The target was the Veg protein from Eubacteriales.

Target sequence: MIDAKSVDNIRKVLESNVGQKVRLKANRGRRRSCEMEGVIADTYHNLFTVQVGTDSNSVQTLSYTYSDVLISNVELVVCSNNEKICTG

Starting minibinder sequence: PIRLSARTTLRAARSLLAGEGEFEEQAELYEGVGHFFARHLPADLQYIGRDFLRAMRKARKSGDLRVARRFLRELVRDPEFMAAMRRLMQ

Backbone model:
Amino acid sequence: MIDAKSVDNIRKVLESNVGQKVRLKANRGRRRSCEMEGVIADTYHNLFTVQVGTDSNSVQTLSYTYSDVLISNVELVVCSNNEKICTG
Amino acid sequence: PIRLSARTTLRAARSLLAGEGEFEEQAELYEGVGHFFARHLPADLQYIGRDFLRAMRKARKSGDLRVARRFLRELVRDPEFMAAMRRLMQ
Repeated sequence: MIDAKSVDNIRKVLESNVGQKVRLKANRGRRRSCEMEGVIADTYHNLFTVQVGTDSNSVQTLSYTYSDVLISNVELVVCSNNEKICTG
Repeated sequence: PIRLSARTTLRAARSLLAGEGEFEEQAELYEGVGHFFARHLPADLQYIGRDFLRAMRKARKSGDLRVARRFLRELVRDPEFMAAMRRLMQ
């Protein structure tokens, strides 16, 4: 169940991890999700962004809602301590 | 910069969600929407406009409106935001 408190908790966690390198696994309607590394860049009221580089001079910005994290449409693991975001 | 009323802001939002127009036309309209939110929403919601304009500064640098469009899509599904907009149309 998604509720406003759970979404707010995820938002606070993402805000505190801006600038952190994360591994993300995104399910975009495929049988298997794609795994990649990125940096948490921006947090907004409803969504956050992750910057993902294809090489050292190229970056791409992806966006997800905090609900996407709660329902595991995207999974984020902080690289420095291997902790998964969304466990509260 | 495009000047909007509450009614035309909601109309603009629908056009933007449909992806209508060239990049510059959409970007100017997004910015008009953001300025309306920053100026006219209740004070405790005016941060929405500032966040929107911050998203648009990045969209202009990247040439990519997908973050701004996603932001707008989530806003129009928010009951508290929509209630505030309806009150402004009275």

All structures and binding outcomes described here were computed rather than measured.

## Mutant 1: Lys58Tyr

With Lys58Tyr in binder helix 3, predicted affinity for the target worsened. Lysine had formed a salt bridge with target Asp42, whereas tyrosine lay against target Thr61 and hydrogen-bonded to it. Binder Val67 also gained contact with target Tyr44, but these additions apparently did not repay the lost charge pair. The starting design remained the parent.

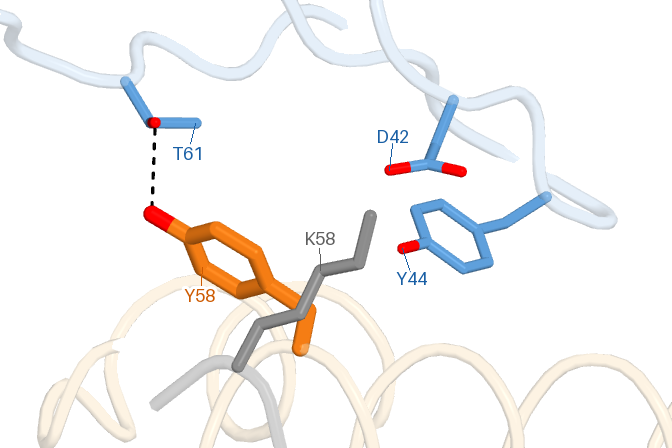
Lys58Tyr near target Asp42, Tyr44 and Thr61, with the old side chain gray, the new one orange and target residues blue. In every panel, a dashed line is a polar contact in that particular model; a bond that most other predictions lack is treated as absent in the text.

## Mutant 2: Phe71Pro

Phe71Pro, placed in helix 4 of the parent, shifted predicted binding very unfavorably. The phenylalanine had rested against target Tyr44 and Leu47, and the mutant could not be placed reliably on the target. Proline removes the ring and lacks the backbone NH that a helix uses for hydrogen bonding, so both packing and helix shape may have suffered.

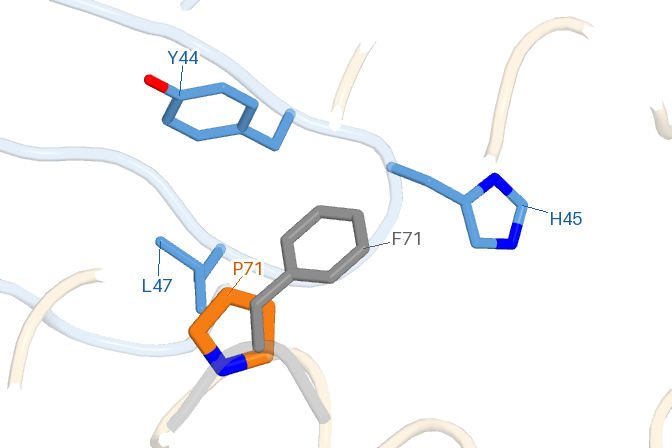
Phe71Pro overlaid on the parent's pose, with target Tyr44, His45 and Leu47.

## Mutant 3: Ala55Ile

Ala55Ile, in helix 3, strengthened predicted binding. Both alanine and isoleucine touched target Tyr44, so the likely explanation is that the larger hydrophobic side chain covered the same aromatic ring more fully. This mutant became the parent.

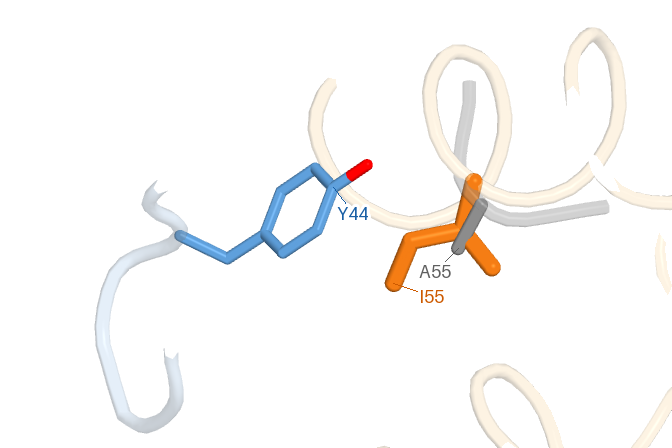
Ala55Ile beside target Tyr44.

## Mutant 4: Gly34Ala and Glu74Met

With Gly34Ala and Glu74Met together, computed affinity held about steady. Position 34, in binder helix 2, made no consistent target contact as either residue. In helix 4, methionine kept glutamate's contact with target Thr65 and also reached target Asn46. The extra contact brought no evident net benefit, and neither mutation was kept.

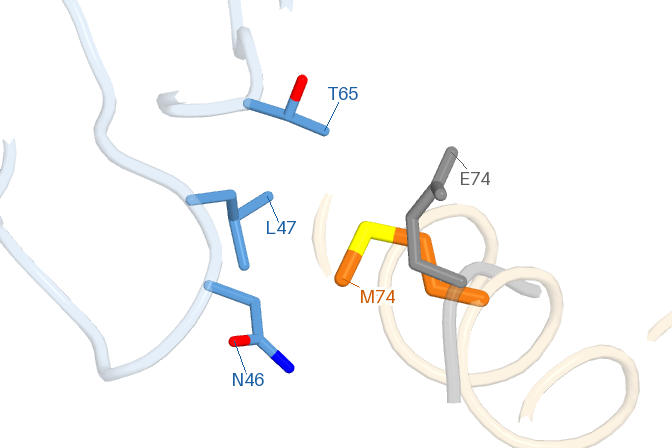
Glu74Met with target Asn46, Leu47 and Thr65.

## Mutant 5: Asp51Gly

Introducing Asp51Gly into helix 3 moved modelled binding in an unfavorable direction. In the parent, aspartate lay against target Tyr44 and hydrogen-bonded to the backbone of target His45. Glycine lost that bond and only grazed Tyr44, which probably explains the decline, although its flexibility may also have loosened the helix. Asp51 was retained.

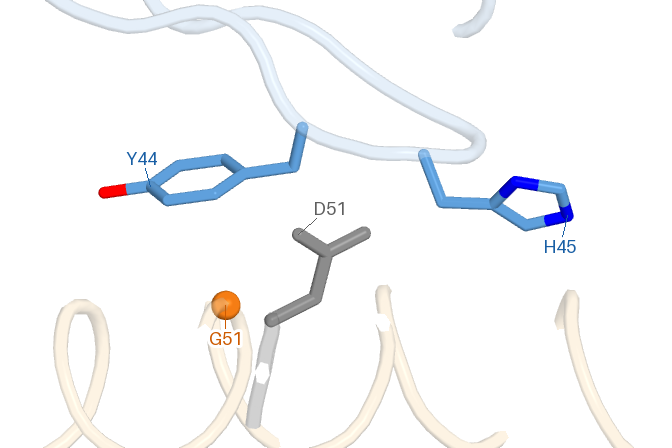
Asp51Gly beside target Tyr44 and His45.

## Mutant 6: Asp51Ile and Phe71Asn

Asp51Ile combined with Phe71Asn greatly weakened predicted binding, leaving no dependable model of the complex. Isoleucine could not supply aspartate's hydrogen bond to the target His45 backbone, and the small, polar asparagine replaced a ring that touched target Asn46 and Leu47 in this parent. Either loss could have been responsible, and the pair was dropped.

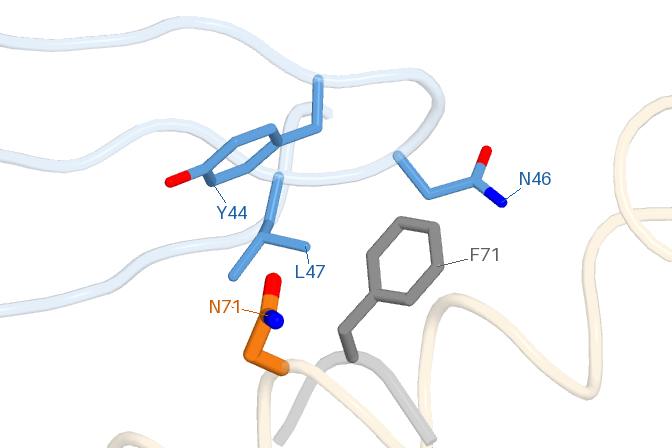
Phe71Asn with target Tyr44, Asn46 and Leu47.

## Mutant 7: Tyr47Val

After Tyr47Val in helix 3, predicted affinity improved. Tyrosine had leaned on target His45 and hydrogen-bonded to it, while valine scarcely reached it. The contacts do not explain this gain, but they show that a modelled hydrogen bond can be dispensable. Val47 was carried forward alongside Ile55.

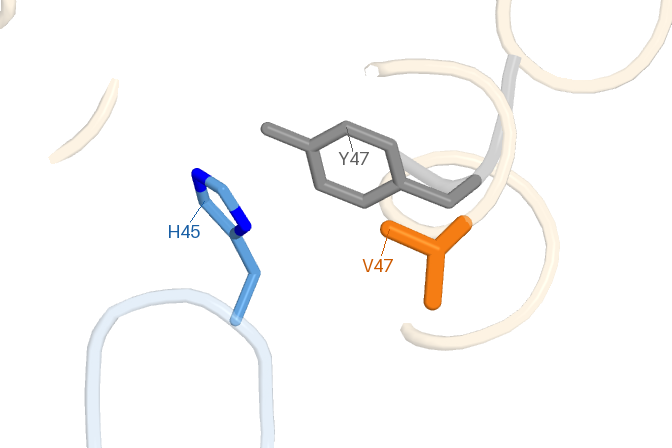
Tyr47Val beside target His45.

## Mutant 8: Ile48Glu

Ile48Glu, placed in helix 3 of the new parent, shifted computed binding unfavorably. Isoleucine had sat against target His45, but glutamate only brushed that residue and neighboring Asn46. Binder Phe71 also lost contact with target Tyr44 and His45, suggesting that a charge here disturbed packing beyond the mutated site. The parent kept Ile48.

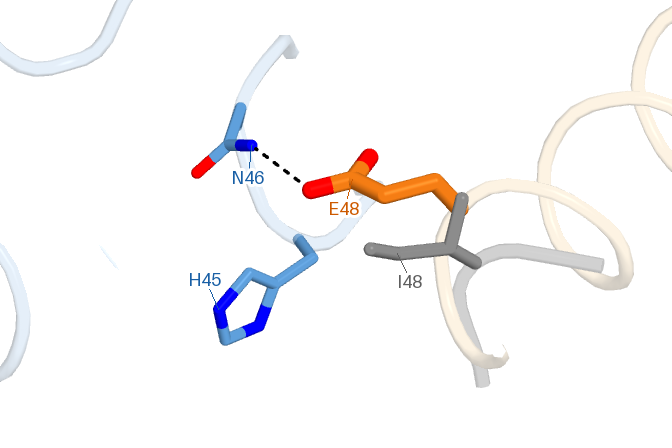
Ile48Glu with target His45 and Asn46.

## Mutant 9: Asp51Ser

Asp51Ser sharply weakened predicted binding, and no convincing bound arrangement emerged. Serine can form hydrogen bonds, but it is shorter than aspartate and uncharged, so it may have been unable to hold the target His45 backbone while resting on target Tyr44. Polarity alone seemed insufficient, and the mutation was discarded.

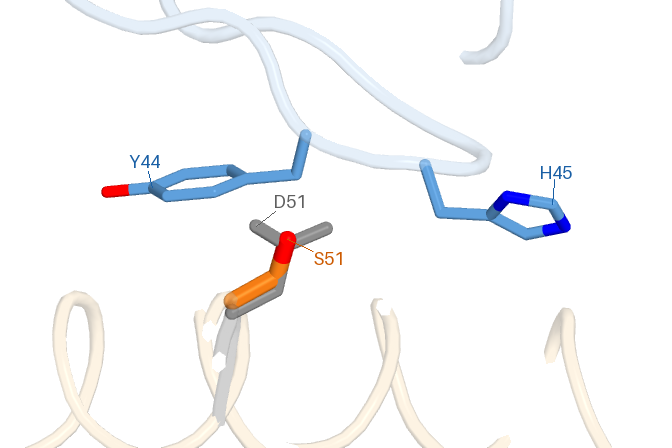
Asp51Ser overlaid on the parent's pose, with target Tyr44 and His45.

## Mutant 10: Ile55Leu and Arg70Leu

With Ile55Leu and Arg70Leu, expected affinity fell. Leu55 still touched target Tyr44. In helix 4, Arg70 had contacted target Leu47, hydrogen-bonded to the target Ser63 backbone and formed a salt bridge with target Asp68. Leu70 touched Leu47 and Ser63 without either polar interaction, while binder Val67 gained contact with Leu47. The cost could have come from those lost bonds or from the altered shape at position 55. Neither mutation was kept.

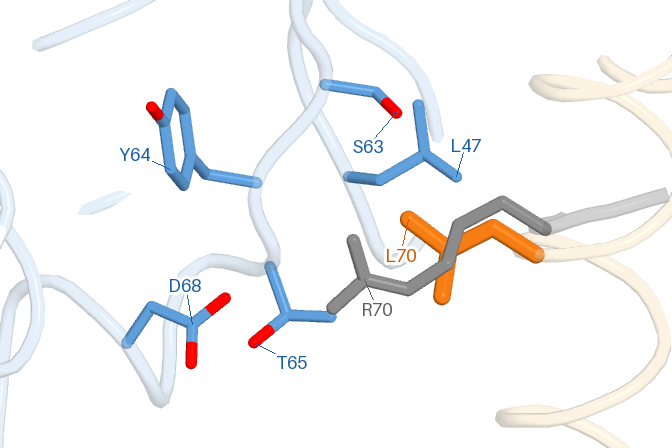
Arg70Leu with target Leu47, Ser63, Tyr64, Thr65 and Asp68.

## Mutant 11: Ile55Trp

Putting Ile55Trp into the parent made modelled binding far worse, with no trustworthy placement on the target. Growing from alanine to isoleucine had helped beside target Tyr44, but tryptophan's rigid double ring probably exceeded the available space. Isoleucine stayed.

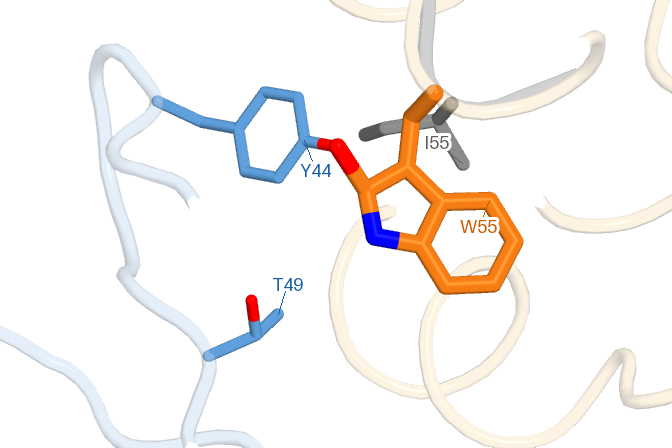
Ile55Trp with target Tyr44 and Thr49.

## Mutant 12: Asp51Thr and Ile55Glu

Asp51Thr together with Ile55Glu severely weakened predicted binding, and the complex was too uncertain to assign contacts. Both original residues had rested on target Tyr44. Threonine removed the carboxylate that bonded to the target His45 backbone, while glutamate put a charge at a hydrophobic contact. Their effects could not be separated, and the parent was unchanged.

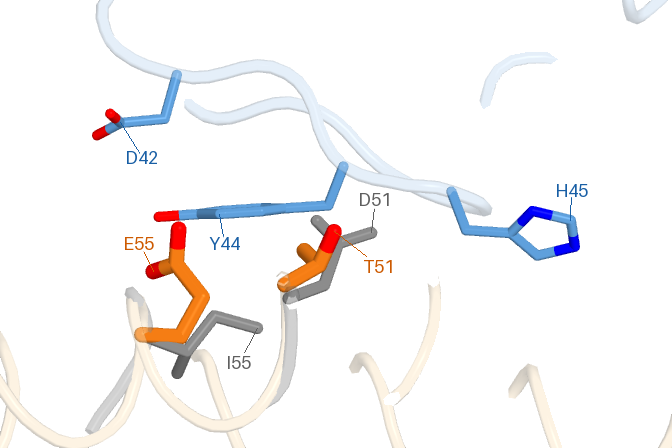
Asp51Thr and Ile55Glu overlaid on the parent's pose, with target Asp42, Tyr44 and His45.

## Mutant 13: Arg70His and Leu75Thr

With Arg70His and Leu75Thr, both in helix 4, computed affinity rose. Histidine gave up arginine's salt bridge to target Asp68, but fitted against target Leu47, Ser63 and Tyr64 and hydrogen-bonded to Ser63. Leu75 had only skimmed target His45 and Asn46, whereas threonine formed a hydrogen bond with Asn46. Binder Val47 also settled against His45. Either mutation, or both, may have improved the fit, and they passed together into the parent.

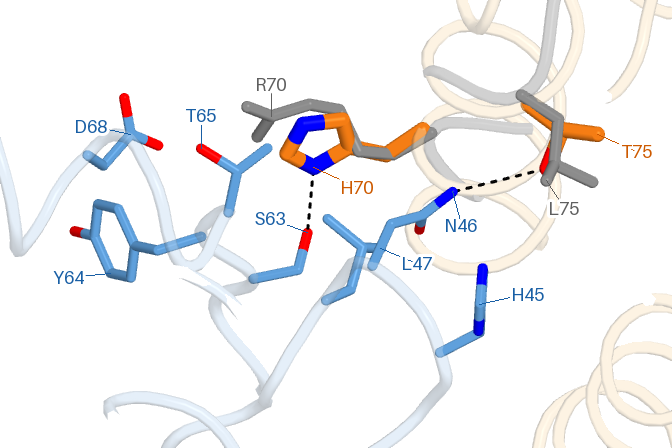
Arg70His and Leu75Thr with target His45, Asn46, Leu47, Ser63, Tyr64, Thr65 and Asp68.

## Mutant 14: Phe71Ile

Phe71Ile, placed in this parent, left predicted binding about where it was. Phenylalanine had spanned target Tyr44, His45, Asn46 and Leu47, while isoleucine touched only Tyr44 and Leu47. Hydrophobic contact with those residues thus seemed to matter more than an aromatic ring. With no clear gain, Phe71 was retained.

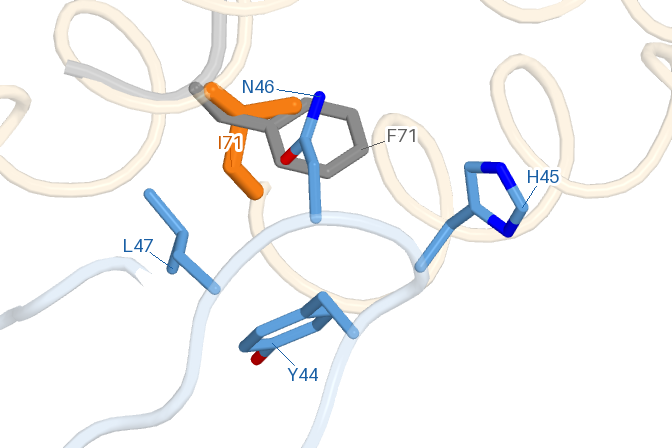
Phe71Ile with target Tyr44, His45, Asn46 and Leu47.

## Mutant 15: Asp51Tyr

Asp51Tyr weakened modelled binding drastically and gave no reliable bound structure. A bulky tyrosine probably could neither fit aspartate's place beside target Tyr44 nor reproduce its bond to the target His45 backbone. Since smaller replacements had also fared poorly, the carboxylate itself appeared important, and Asp51 stayed.

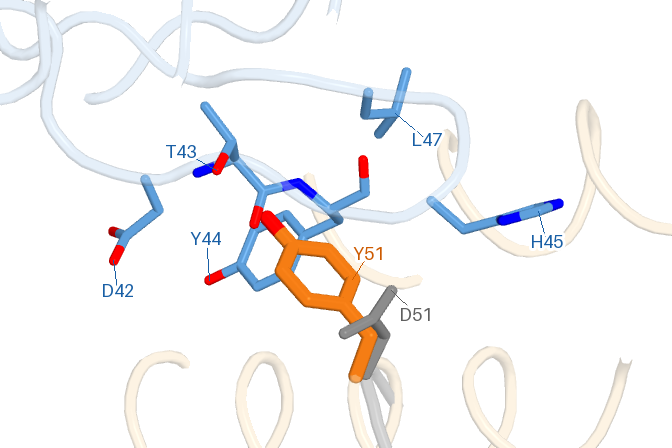
Asp51Tyr overlaid on the parent's pose, with target Asp42, Thr43, Tyr44, His45 and Leu47.

## Mutant 16: Lys58Tyr

With Lys58Tyr in the current parent, predicted affinity was roughly maintained. Tyrosine again traded the salt bridge with target Asp42 for packing and a hydrogen bond at target Thr61. This time, however, binder Arg54 formed its own salt bridge with Asp42, which may explain why a mutation that hurt the starting design was tolerated here. It was not carried forward.

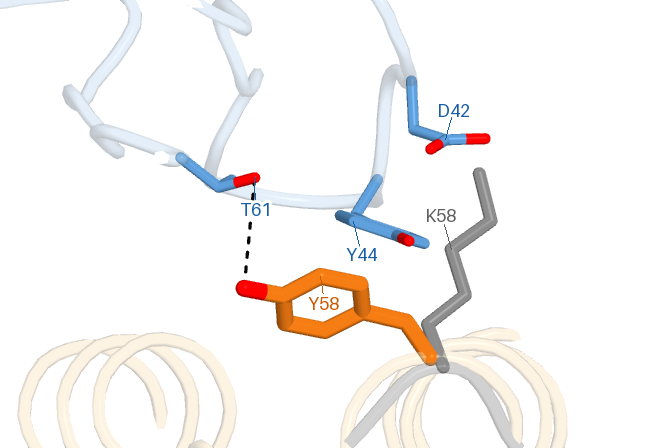
Lys58Tyr with target Asp42, Tyr44 and Thr61.

## What the target wants from a binder

The best design was mutant 13, which carried Tyr47Val, Ala55Ile, Arg70His and Leu75Thr and was predicted to bind far better than the start.

Final sequence: PIRLSARTTLRAARSLLAGEGEFEEQAELYEGVGHFFARHLPADLQVIGRDFLRIMRKARKSGDLRVARHFLRETVRDPEFMAAMRRLMQ

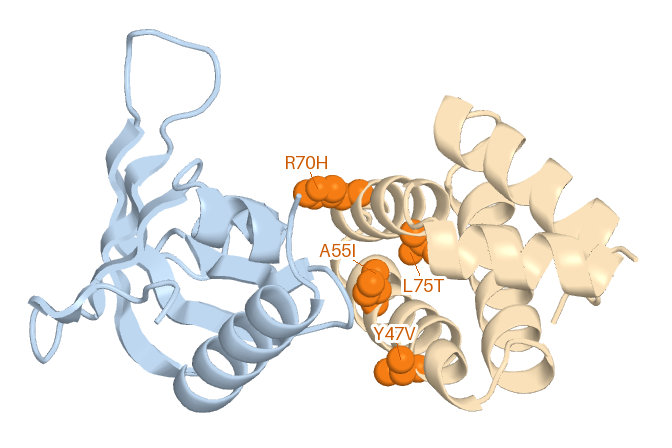
The whole final complex, with the target pale blue, the binder pale orange and side chains that differ from the start as orange spheres.

The predictions favored a binder whose helices 3 and 4 held the target loop from Tyr44 to Asn46 and the adjoining strands. On the binder, they favored aspartate at 51 to bond with the target His45 backbone, and hydrophobic side chains around it: isoleucine at 48 against His45, isoleucine at 55 against target Tyr44, and phenylalanine or isoleucine at 71 across target Tyr44 and Leu47.

Around that core, they preferred valine to tyrosine at binder position 47, and favored His70 and Thr75 as a pair, hydrogen-bonded to target Ser63 and Asn46. A positive partner for target Asp42 seemed useful, whereas the salt bridge to target Asp68 could be given up. Binder Arg54 and Val67 also lined the interface but were never varied.

The predictions argued against replacing binder Asp51, putting a negative charge at 48, enlarging 55 to tryptophan or introducing proline at 71. Glutamate at 55 and asparagine at 71 also looked risky, although each was tested only alongside the loss of Asp51.